The target is UPF0231 protein KPN78578_01240.

Target sequence: MDYEFLRDITGVVKVRMSMDHEAIGHWFNEEVKGNLALLDEVEQAARTVKGSERSWQRAGHEYTLWLDGEEVMIRANQLEFSGDEIEEGMSYYDEESLSLCGVEDFLQVVAAYREFMQQR

Starting minibinder sequence: SDETIRRLLRYLMYLIFEAALLKGERLSSASRVLARYRARATEETLRAGIRRFEERVRRARAQ

The predicted pose of the binder on its target:
């Protein structure tokens, strides 16, 4: 899983994720938007559920995040199915609406995001 | 084709995790189910998984 941070001329930070992880970038861009307190909440939740059978979720305005001790899932609240069907009667799910990654990988992105935010 | 396998896998991933959410199951359990499908992914096995999980989602939503 790869990621990139971009800052435009107005100072707005955007996250771009590699293929299959686009929804993680969208979550940073639409839900986090530089609000480090939200990231504190998510990191605390990850610590709380680690090594247990518990899970945690946070519903945002456009994306919801779920995590347990091993996995993070981010999914759009209003899912979009592509008009392209794999075949008749079978829906094709929009790649940018759902992403999965390991908790450790996700926390690395969070840490990198905090560091990038400190650089101006 | 490889592109067909990829598209089937993404749709199956959606179904597996939707079923897990509807039933209150852990993401890590759903992730292991998905990993088994990925390990032996063919059009036949993925289509069978899709049929299985479409039914599971349908039943869970009708609850």
């Amino acid at each position: 899983m790869d990621y990139e941070f971009l800052r435009d001329i107005t100072g707005v930070v955007k996250v771009r994720m590699s293929m299959d992880h686009e929804a993680i970038g969208h979550w940073f861009n639409e839900e986090v938007k530089g609000n480090l307190a939200l990231l504190d909440e998510v990191e605390q939740a990850a610590r709380t559920v680690k090594g247990s059978e518990r899970s945690w979720q946070r519903a945002g305005h456009e994306y919801t995040l779920w995590l347990d001790g091993e996995e993070v899932m981010i999914r759009a609240n209003q899912l979009e199915f592509s008009g392209d069907e794999i075949e008749e009667g079978m829906s094709y799910y929009d790649e940018e609406s759902l992403s999965l990654c390991g908790v450790e990988d996700f926390l690395q992105v969070v840490a990198a995001y905090r560091e990038f935010m400190q650089q101006r | 084709s490889d592109e067909t396998i990829r598209r089937l896998l993404r749709y199956l991933m959606y179904l597996i995790f939707e079923a897990a959410l509807l039933k209150g199951e852990r993401l890590s359990s759903a992730s292991r189910v998905l990993a088994r499908y990925r390990a032996r992914a063919t059009e036949e096995t993925l289509r069978a998984g899709i049929r299985r999980f479409e039914e599971r989602v349908r039943r869970a939503r009708a609850q």

All structures and outcomes here are computed predictions, with no assay behind them.

The first step combines R10K, L27P and E54R. In the binder, Arg10 forms a salt bridge with target Asp20 and hydrogen bonds to the backbone of Glu95 and Leu98. Leu27, on the second helix, rests on target Trp66, Leu67, Glu71 and Met73 and makes a backbone hydrogen bond to Asp68, while Glu54 has no stable partner. In the prediction, the combination seems not to matter for binding, and the starting design remains the current lead. The pose shifts: Lys10 keeps the salt bridge, Pro27 loses the backbone bond, and Arg54 reaches the backbone of target Gly83. Gains and losses may cancel.

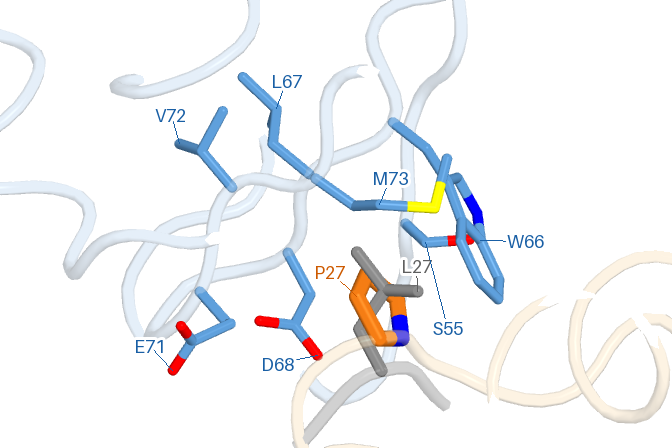
L27P near target Trp66, Leu67 and Asp68, with the old side chain in gray, the new one in orange and target residues in blue. In every panel, a dashed line is a polar contact in that particular model; the discussion ignores those that don't recur across predictions.

Next come Y11E and R47F. Binder Tyr11 lies against target Met90 and Ser91, and Arg47 pairs with target Glu87. Against the current lead, these substitutions are predicted to leave a much poorer binder. Glu11 now meets target Ile86 and Tyr93, and Phe47 touches Ile86. Either the lost salt bridge or a new carboxylate beside an acidic, partly nonpolar loop could be responsible.

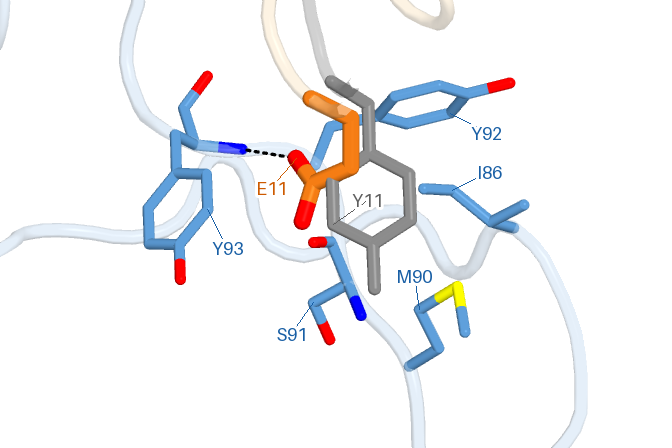
Y11E with target Ile86, Met90, Ser91 and Tyr93.

R6K and L27M alter the binder's salt bridge to target Glu95 and the leucine seated by target Trp66 and Met73. If both are made, predicted binding is far poorer. Lys6 preserves its salt bridge, but Met27 retains only the Trp66 contact and the backbone bond to Asp68, and binder Arg10 loses target Asp20. Flexible methionine may fill the site less well than branched leucine, although its effect is not isolated.

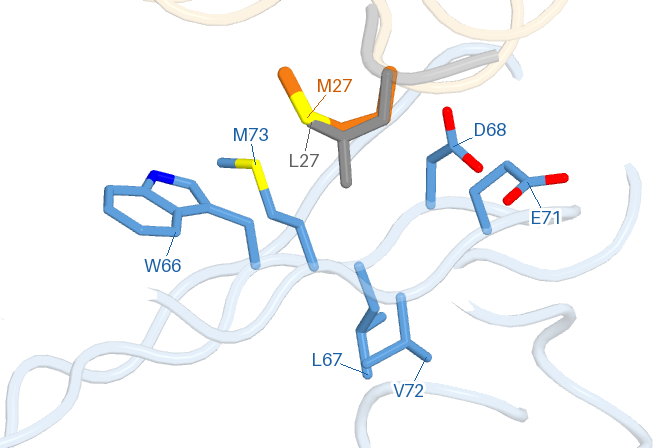
L27M with target Trp66, Asp68, Glu71 and Met73.

S28R replaces a binder serine that hydrogen bonds to target Asp68 and touches Glu70. The substitution seems to hurt modelled binding. Arg28 forms a salt bridge with Glu70, but the bonds to Asp68 disappear, as does the contact between binder Ser31 and target Glu71. Here an exposed ion pair apparently fails to repay the loss of short-range hydrogen bonds.

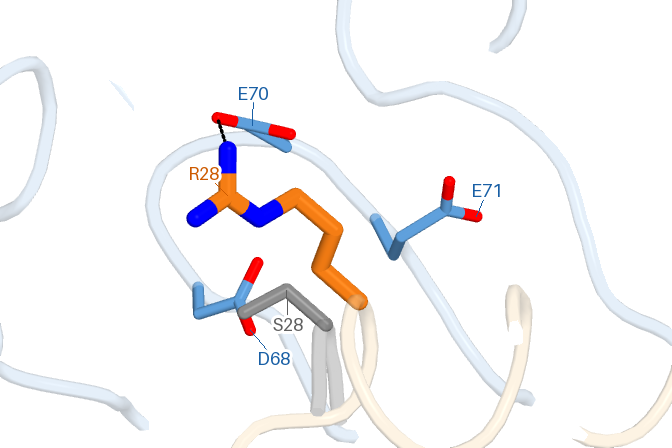
S28R beside target Asp68, Glu70 and Glu71.

The next step changes that serine with S28D and adds L21E, where the binder's leucine covers target Trp66 and Met73. The pair is predicted to give a poorer binder than the current lead. The binder adopts a different pose, in which neither new residue holds a lasting contact. Both plausibly clash with the target's chemistry: one brings charge to a nonpolar patch, the other an acid to an acidic turn.

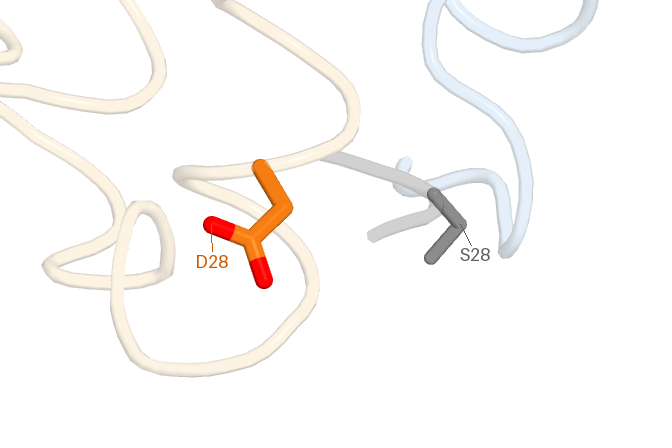
S28D, with the old binder laid onto the new pose and no target residue close enough to draw.

M13K changes a methionine on the binder's first helix that leans on target Leu98 and Leu100. With this substitution, computed binding is likely to be better, and the variant becomes the current lead. Lys13 keeps both leucine contacts and adds a salt bridge to target Glu96 and a hydrogen bond to the Leu98 backbone. Lysine probably suits this boundary because its hydrocarbon stem can cover the leucines while its amine reaches polar partners. The gain comes even though binder Arg6 and Arg10 lose their salt bridges to target Glu95 and Asp20.

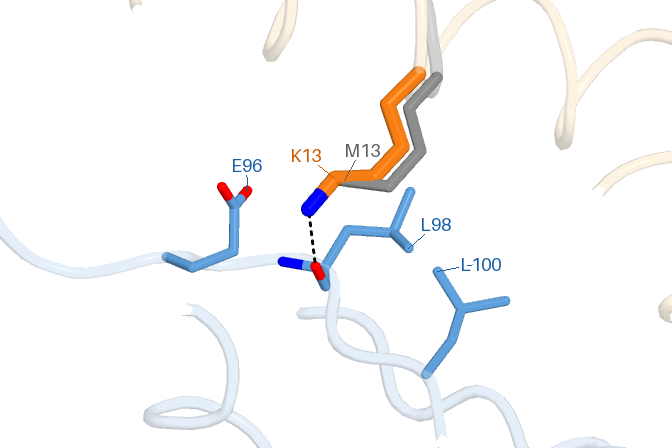
M13K with target Glu96, Leu98 and Leu100.

L8Q and Y14H follow. Binder Leu8 only grazes target Ile86, whereas Tyr14 now sits against target Leu79 and Phe81. The substitutions seem to help predicted binding, and both are carried forward with Lys13. Gln8 remains peripheral. His14 keeps the tyrosine's partners, adds target Ser97 and Leu98, and hydrogen bonds to Glu96. A compact polar ring may fit this recess better, but the two changes are not tested separately.

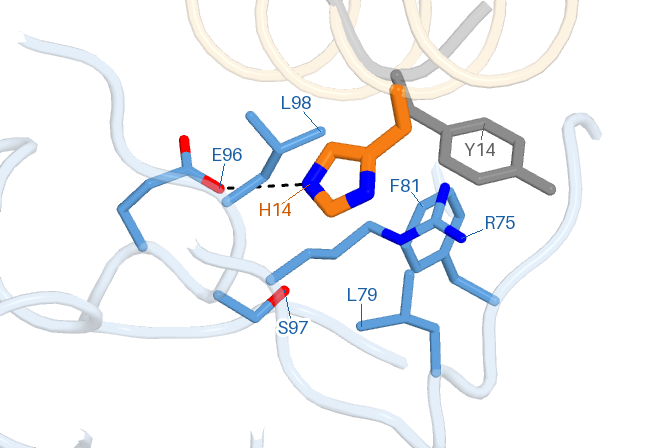
Y14H among target Leu79, Phe81, Glu96, Ser97 and Leu98.

E18R reverses the charge of a first-helix glutamate that pairs with target Arg75. It is predicted to leave a far poorer binder than the current lead. Arg18 finds target Glu80, but it also sits close to the like charge of Arg75, and the pose shifts. Although the target is acidic overall, this spot appears to call for a negative partner.

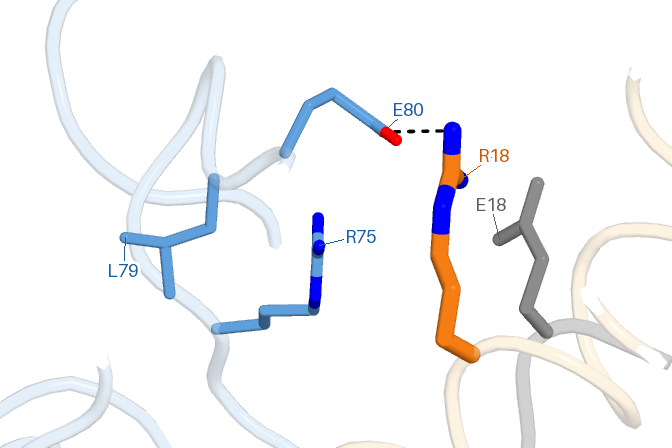
E18R with target Arg75, Leu79 and Glu80.

Y11F is then paired with E54R. In the current lead, Tyr11 lies along target Phe81, Ser82, Gly83 and Ile86, and Glu54 just brushes Gly83. If these are made, predicted binding is comparable, so the lead stays. Phe11 keeps only Phe81, and Arg54 skims target Asp84 and Glu85. The tyrosine hydroxyl seems dispensable when the ring remains.

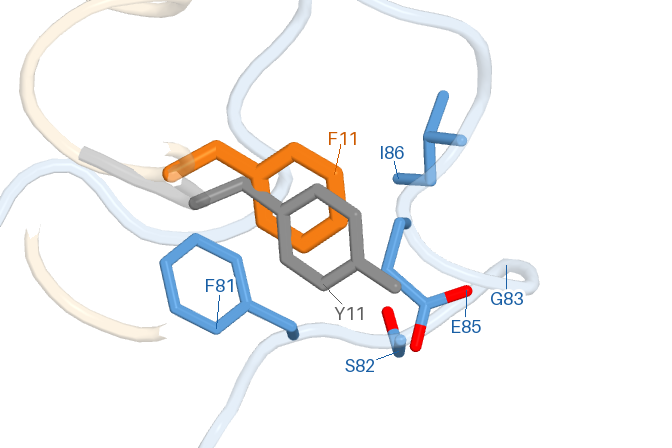
Y11F with target Phe81, Ser82, Gly83 and Ile86.

E54R is also tried alone, on the third-helix glutamate at the fringe of target Gly83. It seems not to matter for computed binding and is not kept. Arg54 makes the same glancing contact, probably too remote for its charge to count.

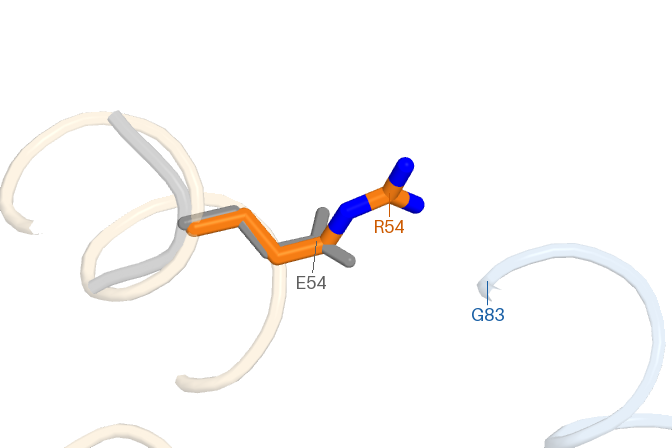
E54R near target Gly83.

E18W returns to the binder's salt bridge with target Arg75. Against the current lead, the predicted result is a much poorer binder. Trp18 settles on target Glu80 and Phe81, and the pose shifts. Since both a cation and a neutral aromatic fare badly here, losing the Arg75 pairing is the likeliest common cause.

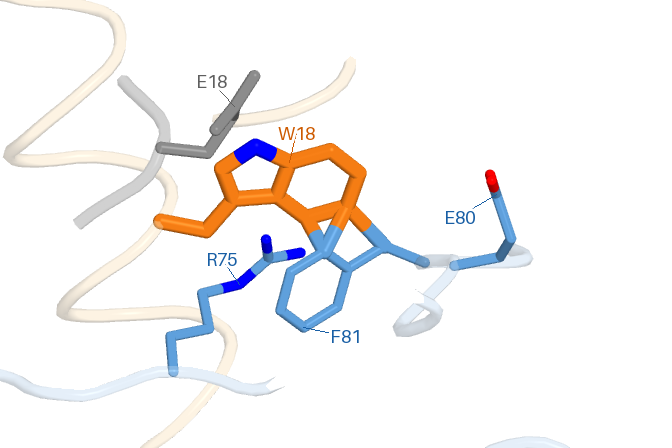
E18W with target Arg75, Glu80 and Phe81.

L21Y and E54H replace the binder leucine over target Trp66 and Met73 and the outlying glutamate near Gly83. With both made, binding is expected to be far poorer. Tyr21 keeps those partners, adds target Thr64 and Arg75, and hydrogen bonds to Gln57, while His54 stays marginal. However, the pose shifts and binder Lys13 loses its packing against target Leu98. The larger ring may gain local contacts at the expense of the whole helix's fit.

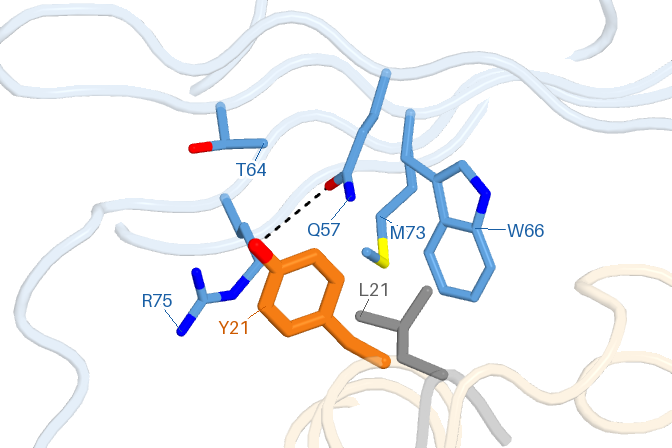
L21Y with target Gln57, Thr64, Trp66, Met73 and Arg75.

S28R is now applied to the current lead, whose Ser28 hydrogen bonds to target Glu70 rather than Asp68. Predicted binding seems essentially unaffected, and serine stays. Arg28 forms salt bridges with target Glu70 and Glu71, while binder Arg26 loses Asp68 and Ser31 loses its bond to Glu71. The exchange looks even, perhaps because this serine has no Asp68 bonds to surrender, as it did earlier.

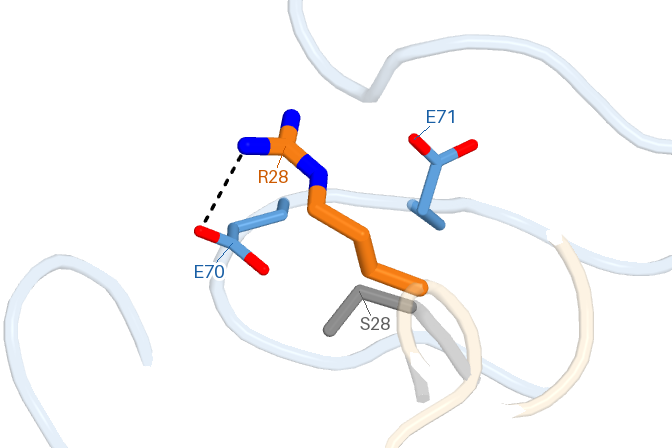
S28R beside target Glu70 and Glu71.

The next step brings together L9K, R10G and L34W. Neither binder leucine has a persistent target contact, whereas Arg10 pairs with target Glu96 and bonds to the backbone of Tyr93 and Glu95. The set is predicted to make a better binder, and all three enter the current lead. In a shifted pose, Lys9 forms a salt bridge with target Glu95, Trp34 lies against that same residue, and Gly10 scarcely touches the target. Binder Tyr11 gains Met90 and Tyr93, and Lys13 trades its Glu96 salt bridge for a bond to the Glu95 backbone. Removing the arginine may make room for this arrangement, but no single substitution can take the credit.

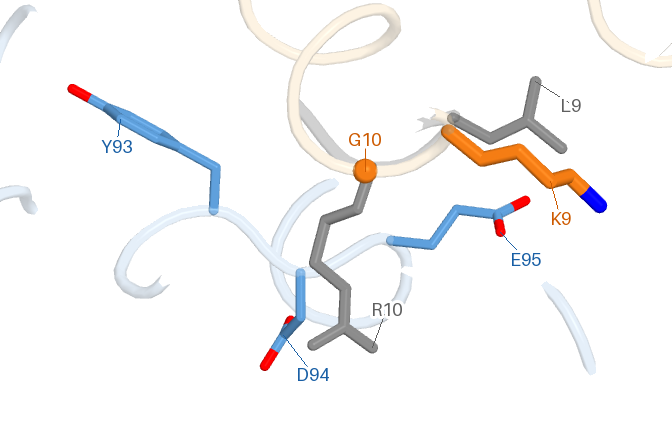
R10G and L9K near target Tyr93, Asp94 and Glu95, with the old binder laid onto the new pose.

L27R changes the binder leucine that contacts target Trp66, Asp68, Glu71 and Met73 and bonds to Asp68 through its backbone. If it is made, modelled binding is much poorer. Arg27 gains a salt bridge with Asp68 and reaches target Leu100, but the backbone bond is lost, as is the bond from binder Ser28 to target Glu70. Proline also lacked the backbone bond in a combination that held level, so a long, charged side chain fitting poorly in a largely nonpolar site is the more plausible explanation.

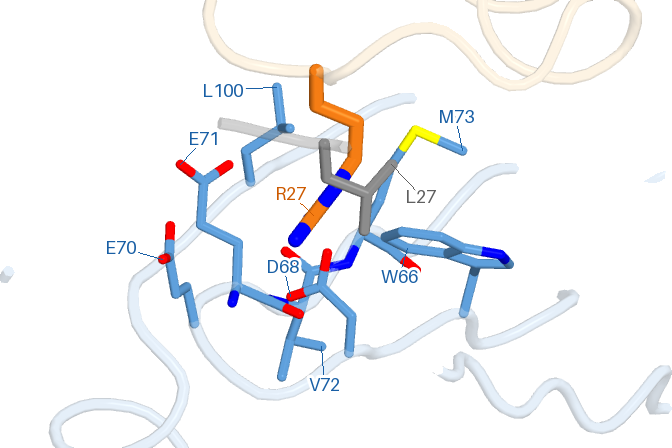
L27R with target Trp66, Asp68, Met73 and Leu100.

R26H and W34M act on the binder's loop arginine, paired with target Glu53, and the tryptophan resting on target Glu95. Together they seem to hurt predicted binding. His26 keeps only a hydrogen bond to Glu53, Met34 has no settled contact, and binder Arg38 loses its salt bridge to target Asp20. Reduced charge pairing and the loss of the broad indole surface could each contribute.

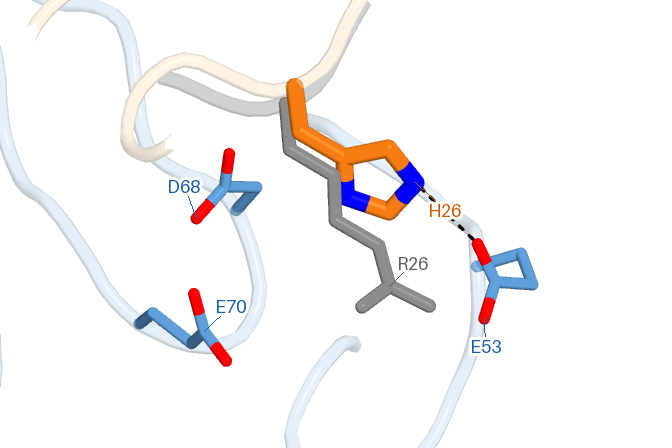
R26H with target Glu53, Asp68 and Glu70.

G10L and S28L enlarge two small binder residues: the glycine skirting target Tyr93, Asp94 and Glu95, and the serine bonded to target Glu70. Against the current lead, they are predicted to leave a poorer binder. Leu10 presses on all three of glycine's neighbors, while binder Lys13 and His14 lose hydrogen bonds to the backbone of target Glu95 and Asp94. Leu28 touches target Glu70 and Glu71 without serine's hydrogen bond. Nonpolar bulk probably displaces useful polar contacts at one or both sites.

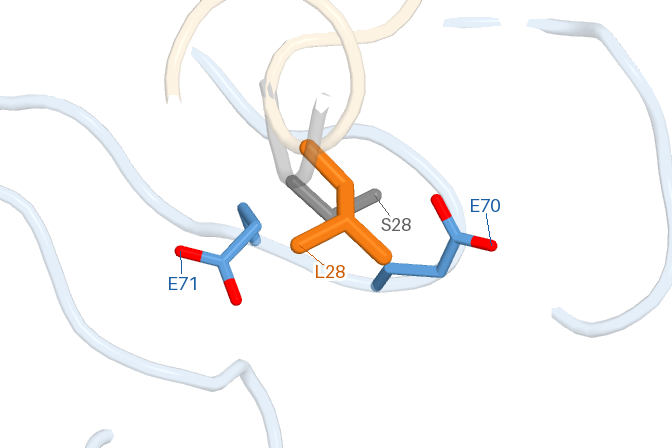
S28L beside target Glu70 and Glu71.

The best design overall carries L8Q, L9K, R10G, M13K, Y14H and L34W. It is predicted to bind far better than the starting design, with a confidently modelled interface.

Final sequence: SDETIRRQKGYLKHLIFEAALLKGERLSSASRVWARYRARATEETLRAGIRRFEERVRRARAQ

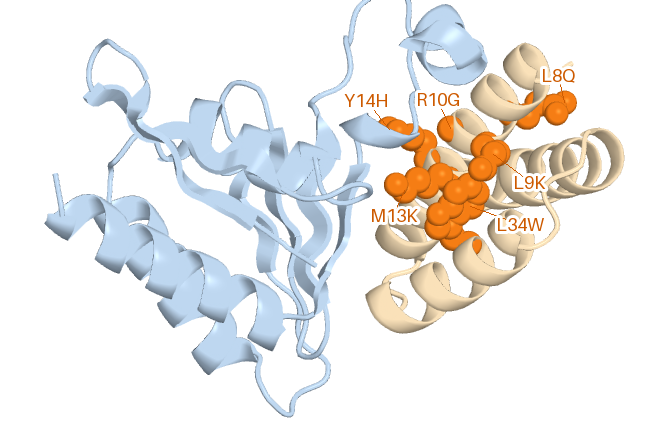
The whole final complex, with the target in pale blue, the binder in pale orange and the side chains that differ from the start as orange spheres.

The predictions favor a binder that covers the target's nonpolar strand surface with well-fitted side chains. Binder Phe17, never varied, lies on target Met73, Leu98 and Leu100, while leucines at 21 and 27 cover Trp66 and Met73. Binder position 18 calls for an acid facing target Arg75.

Around target residues 90 to 98, the favored binder has an aromatic ring at 11, lysine at 13 and histidine at 14, the latter two hydrogen bonding to the target backbone. Lys9, Gly10 and Trp34 are favored as a group around target Glu95. At the rim, binder Arg26 pairs with target Glu53 and Arg38 with Asp20 and Glu95, while Ser28 bonds to Glu70. Arginine at 54 makes little predicted difference.

The predictions argue against losing the acid at binder position 18 or placing arginine at 27. Less directly, because they come in combinations, they disfavor acids at 11, 21 and 28, tyrosine at 21, methionine at 27, and leucine at 10 or 28. Added contacts and salt bridges often fail to improve predicted binding when they disturb those already in place.